# Side-chain replacements in a minibinder against a DUF1905 protein

The target is a DUF1905 domain-containing protein from Actinomycetes. Its binding site spans several strands and neighbouring loops, mixing aromatic side chains with charged and polar groups.

Target sequence: MAGVRYEFQAELFRWAARRDLWVFARLPEEVSEEIRLQPHPPAGFGSVRVEVTLGGSRWSTSVFPESAEGAYVVAIKGTVRRREGVGVGDTVRLGVETVS

Starting minibinder, 93 residues: SRRENYERALRYVRRIKRNAHRFSARERRRYVARLRVIYTIVTLDLNGIIEGEVDIVAVAESAGEEKRDYSLAELLEIIDRATAVLRRALRRA

Here is the predicted structure of the unmutated complex.
Amino acid sequence: MAGVRYEFQAELFRWAARRDLWVFARLPEEVSEEIRLQPHPPAGFGSVRVEVTLGGSRWSTSVFPESAEGAYVVAIKGTVRRREGVGVGDTVRLGVETVS
Amino acid sequence: SRRENYERALRYVRRIKRNAHRFSARERRRYVARLRVIYTIVTLDLNGIIEGEVDIVAVAESAGEEKRDYSLAELLEIIDRATAVLRRALRRA
Repeated sequence: MAGVRYEFQAELFRWAARRDLWVFARLPEEVSEEIRLQPHPPAGFGSVRVEVTLGGSRWSTSVFPESAEGAYVVAIKGTVRRREGVGVGDTVRLGVETVS
Repeated sequence: SRRENYERALRYVRRIKRNAHRFSARERRRYVARLRVIYTIVTLDLNGIIEGEVDIVAVAESAGEEKRDYSLAELLEIIDRATAVLRRALRRA
């Protein structure tokens, strides 16, 4: 059964000290709030399983709140970034679908 | 190695658990932040997101502190979740 799907633009940013190890996108506050209000299976720190689309790539991952009740962030793995030709500082159009 | 990083992280989480009863409110905020980092890294690694190896403890120790207070019960539950994800990661490593 498909969950709810969201599309939005987000700028890619680096989270950790390693140059390109962890590249994330931040979900808009309104999308984050809608996801937070849906029922989800229990998961650590309120993380949520999602299917993500970017260009021609689709993969499964989790979104994590940046802090308690903060906006969700989603990691964009290196293979996707290389395949789609995107990197830190780029604005990309993401699709995120919750899995219920 | 990836296994060694998980083993060190698990030992670190176990140390947090052993000391949890004596933490101040500020210490609980600090250690929850570190546990959030550990959980996030391990989950991303299990999802195939992370390329290469990560010194999980070193990254966690650079975390700040949470913006709200956590009870001891909340901290213990968070410790259990971090432990579980690390054990799952070790089974795959």

The binder's second helix lies against target Trp15, Trp22, Phe45 and Phe64, with further contacts from the following loop and helix 4. Each step makes replacements in the template, the best binder so far. Every structure and binding effect here is computed, not measured.

## Step 1

Q: Binder Ser62, in helix 3, has no stable contact with the target. What does Ser62 to Glu do?

A: Predicted binding is about the same, so the template stays. Glu62 forms a salt bridge with target Arg18, but such a pair may gain little over leaving both charges in water.

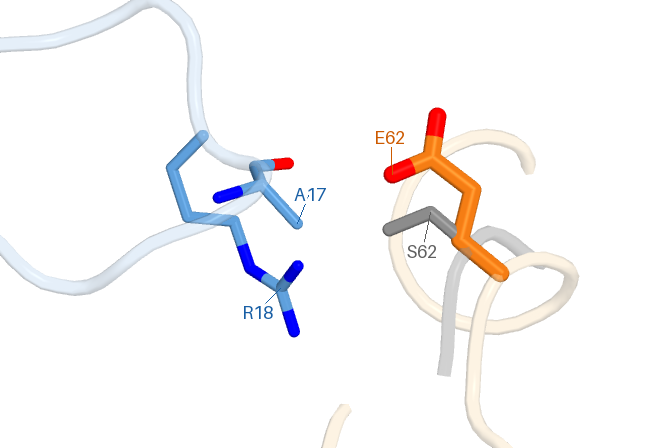
Ser62 to Glu near target Ala17 and Arg18, with the old side chain gray, the new one orange and target residues blue. These views use one predicted model apiece and draw its polar contacts as dashes; the text counts only contacts that most of the models share.

## Step 2

Q: In helix 2, binder Arg36 rests on target Phe45 and Ser67, while binder Tyr39 meets target Phe45 and Phe64 and hydrogen-bonds to the Gly44 backbone. What follows from Arg36 to Val with Tyr39 to Arg?

A: The modelled interaction gets weaker, and the pair is dropped. The binder cannot be placed reliably, so its new contacts are unknown. Losing a long side chain and a ring around target Phe45 is a plausible cause.

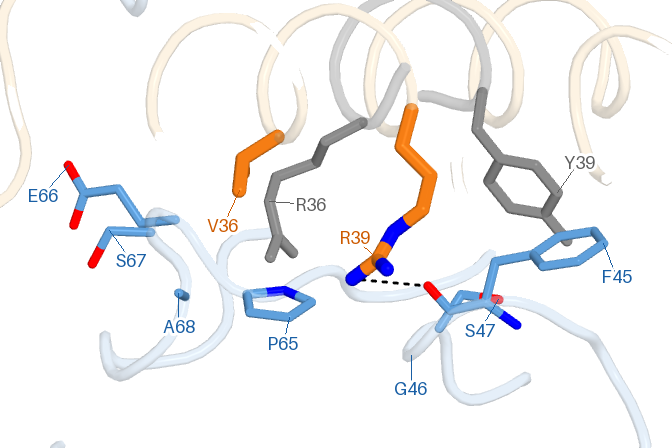
Arg36 to Val and Tyr39 to Arg near target Phe45 and Ser67.

## Step 3

Q: Binder Thr40, in helix 2, sits against target Phe64. How does Thr40 to Arg fare?

A: Predicted binding holds level, and the template is unchanged. Arg40 keeps that contact, reaches target Trp15 and hydrogen-bonds to the target's Pro65 backbone. Binder Arg36 loses target Ser67, so gains and losses may cancel.

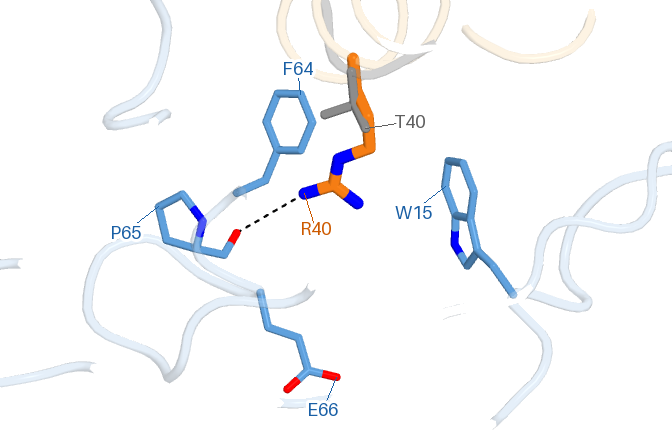
Thr40 to Arg beside target Trp15, Phe64 and Pro65.

## Step 4

Q: Binder Asn47, in helix 2, hydrogen-bonds to target Arg49. What happens with Asn47 to Asp?

A: This replacement is predicted to boost binding and enters the template. Asp47 makes a salt bridge with the same arginine, probably helping because it adds a complementary charge with almost no change in shape. Elsewhere, binder Ile50 gains target Leu21, and binder Arg36 loses target Ser67.

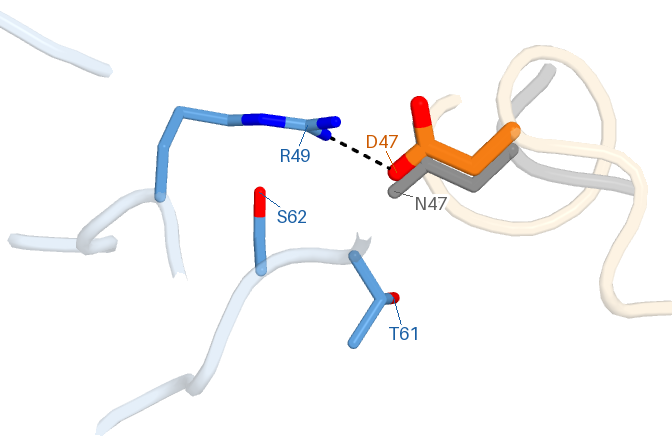
Asn47 to Asp facing target Arg49.

## Step 5

Q: Binder Leu44, in helix 2, touches target Ala75, while binder Ala58, in helix 3, has no regular partner. What about Leu44 to Val with Ala58 to Tyr?

A: Together they are predicted to diminish binding, and neither is kept. Val44 meets target Trp22 and Phe64 instead of Ala75, and binder Tyr58 only grazes target Arg18. The shorter valine may fill this hydrophobic patch less well, though the tyrosine could also contribute.

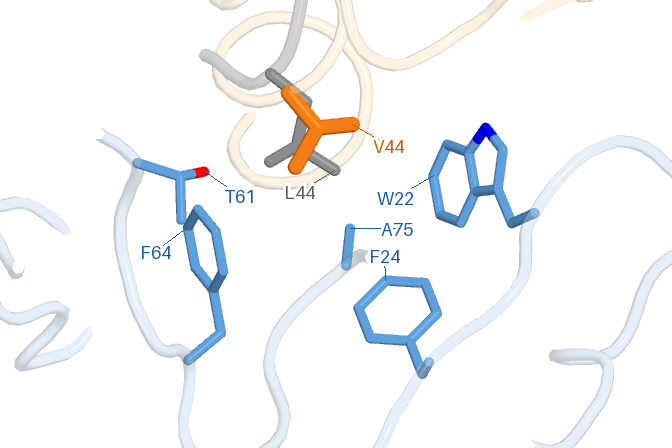
Leu44 to Val among target Trp22, Phe24, Phe64 and Ala75.

## Step 6

Q: Binder Arg36 lies on target Phe45, its neighbour Val37 brushes target Trp15, and binder loop residue Glu51 forms a salt bridge with target Arg82. What comes of Arg36 to Phe, Val37 to Leu and Glu51 to Leu?

A: The modelled interaction gets weaker, so the template stands. No dependable bound arrangement emerges. Leucine cannot keep the salt bridge, but the three effects cannot be separated.

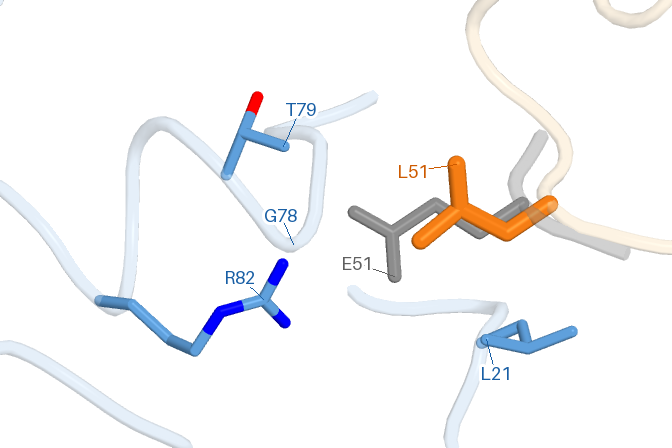
Glu51 to Leu near target Thr79 and Arg82.

## Step 7

Q: Binder Arg36 and Tyr39 both contact target Phe45, and binder loop residue Gly48 skims target Lys77. What do Arg36 to Leu, Tyr39 to Phe and Gly48 to Ser do?

A: They are predicted to diminish binding sharply and are discarded. The binder's placement is too uncertain to show why. Phenylalanine lacks tyrosine's hydroxyl for bonding to target Gly44, and serine might strain a turn that suits glycine.

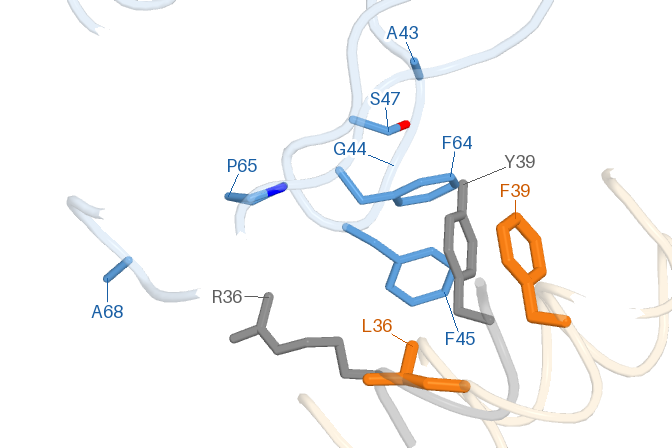
Arg36 to Leu and Tyr39 to Phe near target Gly44, Phe45 and Phe64.

## Step 8

Q: Binder Thr40 and Thr43 lean on target Phe64, and binder Val59, in helix 3, on target Arg18. How do Thr40 to Ile, Thr43 to Ala and Val59 to Ala fare?

A: The modelled interaction is much the same, and none is adopted. Binder Ile40 and Ala43 both retain target Phe64, and the isoleucine adds target Trp15, while binder Ala59 loses its contact. Neither threonine hydroxyl seems essential.

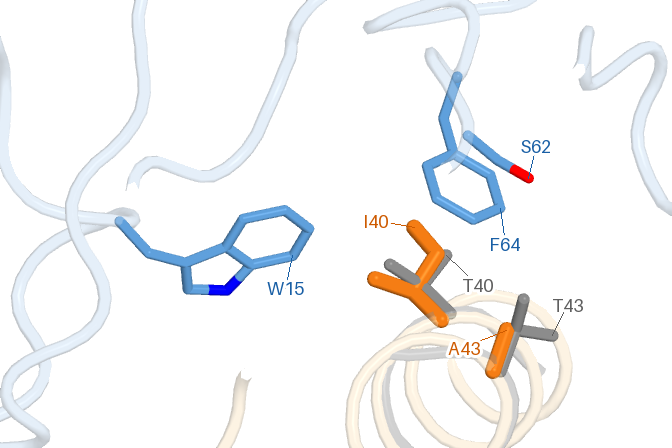
Thr40 to Ile and Thr43 to Ala beside target Trp15 and Phe64.

## Step 9

Q: Binder Ile78, in helix 4, touches target Phe45. What is the effect of Ile78 to Lys?

A: The modelled interaction gets stronger, and Lys78 joins the template. It still touches that ring, as binder Leu35 now does, while binder Ile50 loses target Leu21. Lysine may suit an interface edge, laying its carbon chain on the ring with its charge in water.

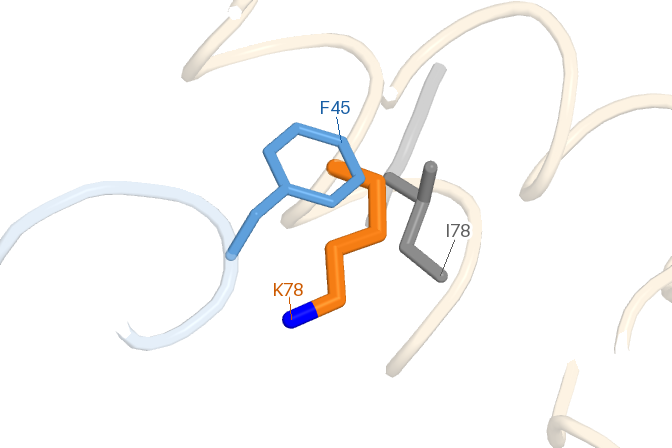
Ile78 to Lys beside target Phe45.

## Step 10

Q: Binder Ser62 now lightly touches target Arg18. What does Ser62 to Glu do in this template?

A: Predicted binding shows no clear change, so serine stays. The salt bridge with target Arg18 forms again, and binder Thr40 gains target Trp15. An added contact evidently need not improve a design.

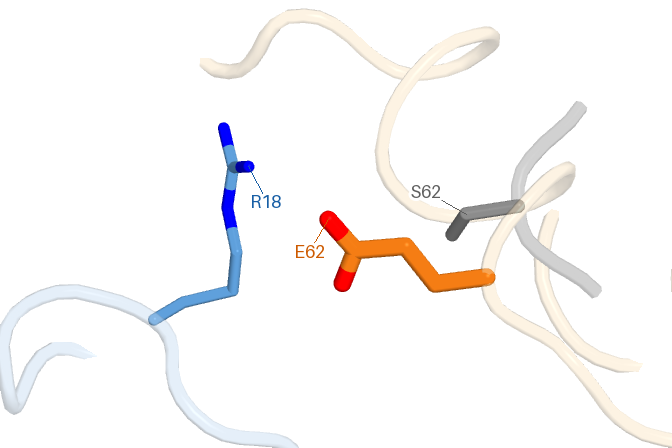
Ser62 to Glu beside target Arg18.

## Step 11

Q: Binder Ile49, in the loop after helix 2, lies against target Lys77. What follows from Ile49 to His?

A: The replacement is predicted to diminish binding and is left out. His49 keeps that contact and adds a hydrogen bond to target Thr61. The bond may not repay the cost of drawing a polar ring out of water.

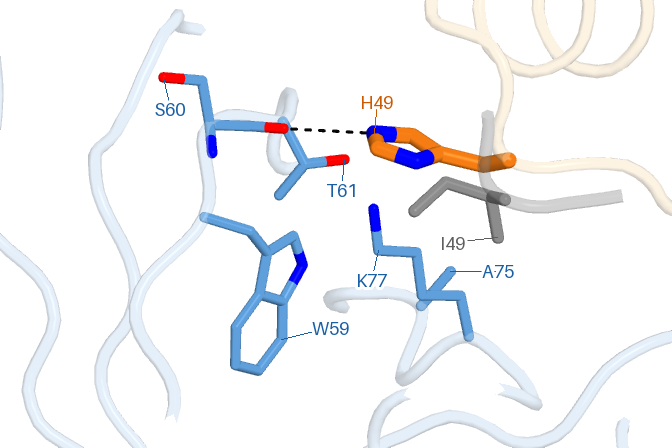
Ile49 to His near target Thr61, Ala75 and Lys77.

## Step 12

Q: Binder Ser62 grazes target Arg18, and binder loop residue Tyr70 has no lasting target contact. What about Ser62 to Glu with Tyr70 to Phe?

A: The template stays, as the modelled interaction hardly changes. Glu62 both lies against target Arg18 and pairs with its charge, again suggesting that this bridge is worth little.

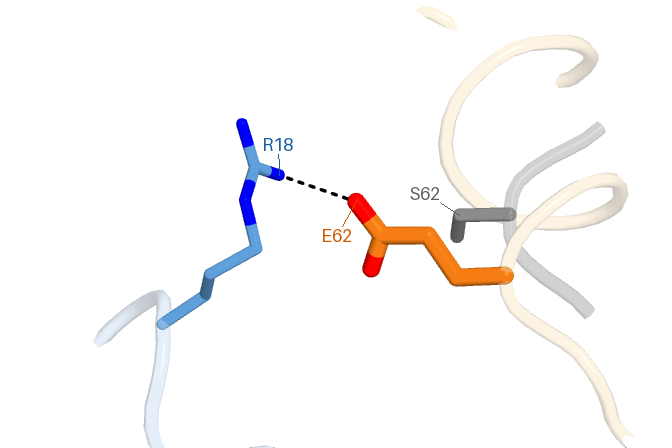
Ser62 to Glu with target Arg18.

## Step 13

Q: With binder Tyr70 lacking a consistent target partner, what does Tyr70 to Phe do alone?

A: Predicted binding is essentially unchanged, and the replacement is not kept. Phe70 finds no partner either, so the hydroxyl appears unimportant here.

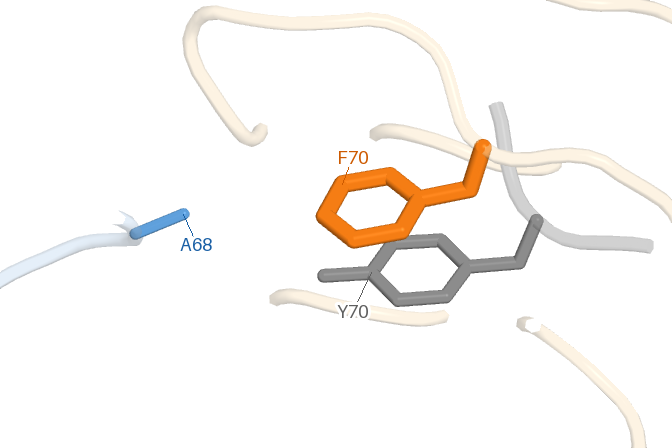
Tyr70 to Phe near target Ala68.

## Step 14

Q: In helix 2, binder Thr43 touches target Phe64, while binder Asp45 has no settled contact. What comes of Thr43 to Ser with Asp45 to Gln?

A: The pair is predicted to boost binding, and both enter the template. Ser43 stays on target Phe64, and Gln45 just reaches target Trp22. Binder Ile49 gains target Thr61 and Ala75, and binder Arg36 regains target Ser67, although binder Glu51 loses its salt bridge. The helix may settle more closely, through either replacement or both.

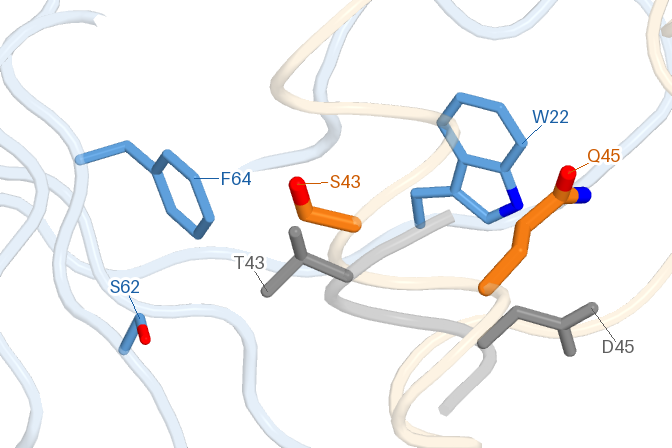
Thr43 to Ser and Asp45 to Gln near target Trp22 and Phe64.

## Step 15

Q: Binder Arg36 and Tyr39 now hydrogen-bond to the target backbone at Phe45 and Gly44, respectively. How do Arg36 to Val and Tyr39 to Ile fare?

A: The modelled interaction gets far weaker, and both are rejected. The new side chains still touch target Phe45, but both hydrogen bonds vanish and the binder shifts, with its Leu44 leaving target Ala75. Short hydrophobic groups probably cannot replace these directional anchors.

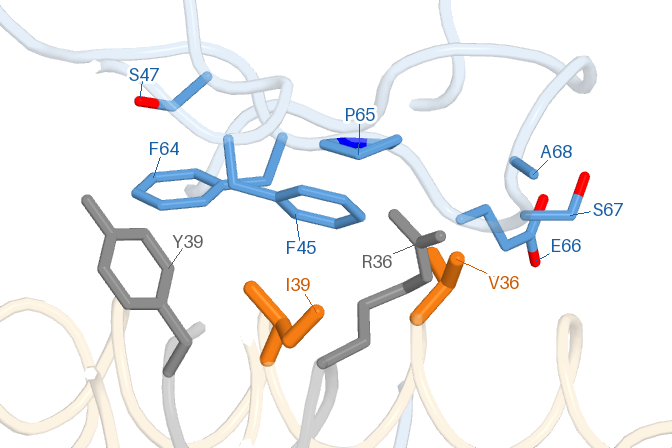
Arg36 to Val and Tyr39 to Ile near target Phe45, Phe64 and Ser67.

## Step 16

Q: Binder loop residues Glu53 and Tyr70 brush target Asp20 and Ala68, respectively, and binder Arg81, in helix 4, rests on target Gly44. What do Glu53 to Asp, Tyr70 to Phe and Arg81 to Glu do?

A: The modelled interaction gets stronger, and the template takes all three. The loop contacts remain faint, while binder Glu81 touches target Gly44 and Phe45 and hydrogen-bonds to the latter's backbone. A carboxylate suits a backbone NH, which could explain the gain, but this replacement is not tested alone.

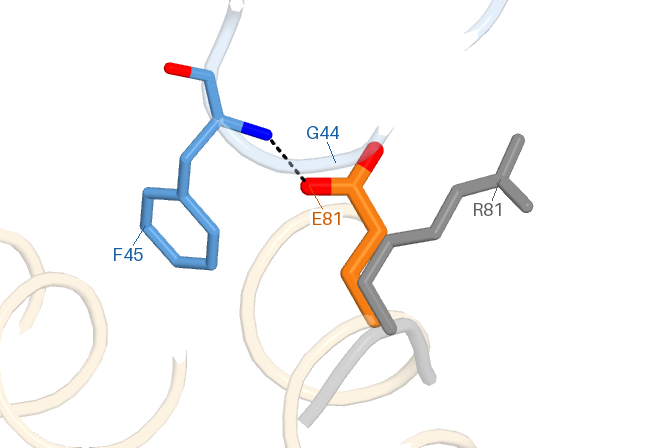
Arg81 to Glu beside target Gly44 and Phe45.

## Step 17

Q: Binder Tyr39 bonds to target Gly44 and, like binder Ser43, touches target Phe64. Binder loop residue Glu66 meets target Ser67 and bonds to the Ala68 backbone. What follows from Tyr39 to Met, Ser43 to Leu and Glu66 to Asn?

A: This set is predicted to diminish binding greatly and is dropped. Met39 loses the hydrogen bond and target Phe64, Leu43 keeps its contact, and Asn66 scarcely reaches target Ala68. Binder Arg36 and Glu51 also lose hydrogen bonds, so the damage probably spreads across the interface.

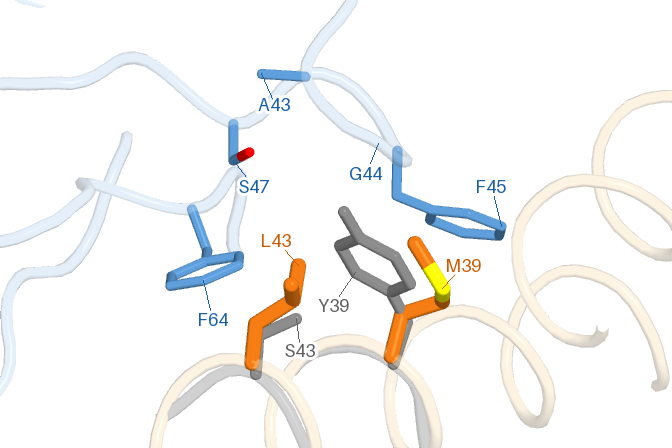
Tyr39 to Met and Ser43 to Leu near target Gly44, Phe45 and Phe64.

## Step 18

Q: In helix 2, binder Leu35 touches target Phe45, and binder Leu44 sits among target Phe24, Phe64 and Ala75. What about Leu35 to Ala with Leu44 to Pro?

A: The modelled interaction gets weaker, so both leucines stay. Ala35 hardly reaches target Phe45, and Pro44 loses target Phe24. Nearby residues gain contacts, but binder Arg36 and Glu51 lose hydrogen bonds. Reduced hydrophobic bulk and proline's tendency to distort helices may both matter.

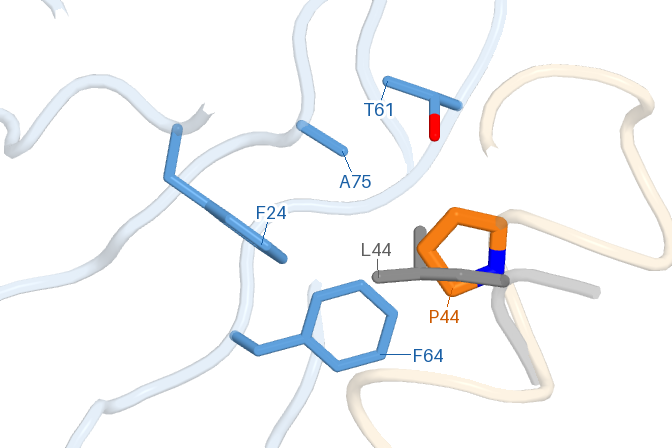
Leu44 to Pro among target Phe24, Phe64 and Ala75.

## Step 19

Q: Binder Arg36 bonds to the backbone of target Phe45, a residue that binder Ala82, in helix 4, only skims. What comes of Arg36 to Trp with Ala82 to Leu?

A: They are predicted to diminish binding severely, and neither is kept. Trp36 contacts target Trp15, Phe45 and Phe64 and bonds to the Pro65 backbone, while binder Leu82 remains peripheral. Binder positions 36 and 81 both lose their hydrogen bonds to target Phe45, suggesting that added bulk disturbs the fit around that loop.

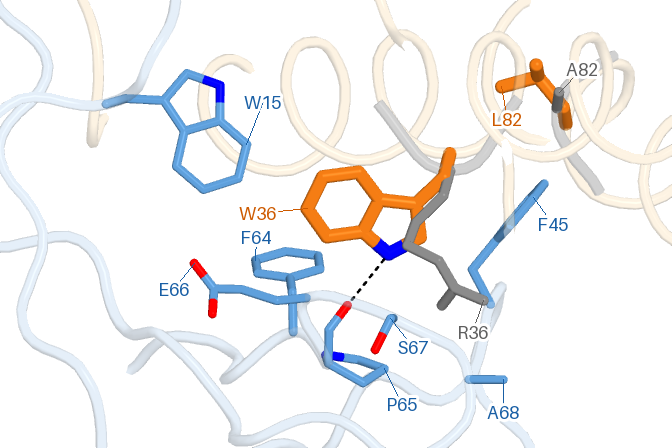
Arg36 to Trp and Ala82 to Leu near target Trp15, Phe45, Phe64 and Pro65.

## The best design

The template from step 16 is best overall, with a modelled interaction far stronger than the start's and a confidently predicted interface. It carries Thr43 to Ser, Asp45 to Gln, Asn47 to Asp, Glu53 to Asp, Tyr70 to Phe, Ile78 to Lys and Arg81 to Glu.

Final sequence: SRRENYERALRYVRRIKRNAHRFSARERRRYVARLRVIYTIVSLQLDGIIEGDVDIVAVAESAGEEKRDFSLAELLEKIDEATAVLRRALRRA

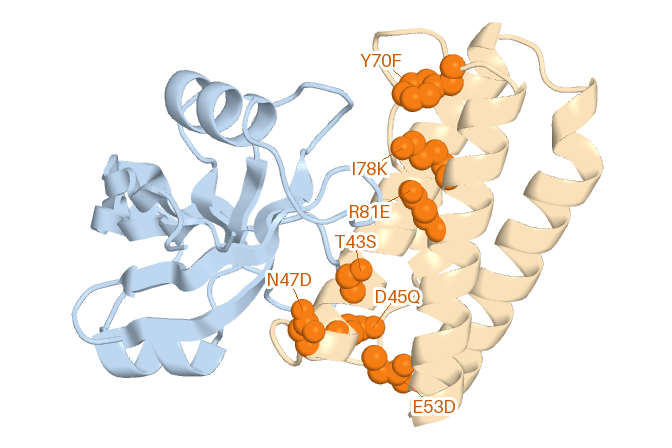
The final complex, with the target pale blue, the binder pale orange and side chains that differ from the start as orange spheres.

## What this target wants from a binder

The predictions favor surrounding the target's Gly44 and Phe45 with side chains that combine packing and backbone hydrogen bonds: binder Arg36, Tyr39 and Glu81, supported by packing from Leu35 and Lys78. Every variant replacing Arg36 or Tyr39 has weaker predicted binding, although neither is changed alone.

Across the strands, the predictions favor leucine at binder position 44 against target Phe24, Phe64 and Ala75, a small residue at binder position 43, and a hydrophobic one at 49. Binder Ile41, Ile50 and Val54 supply hydrophobic cover for target Trp22. A negative charge at binder position 47, opposite target Arg49, is favored, whereas one at binder position 62 makes little difference. Binder positions 40 and 70 appear tolerant.

The predictions argue against histidine at binder position 49 and against combinations that put valine or proline at 44, add bulk at 36 and 82, or trade the backbone hydrogen bonds for hydrophobic contact.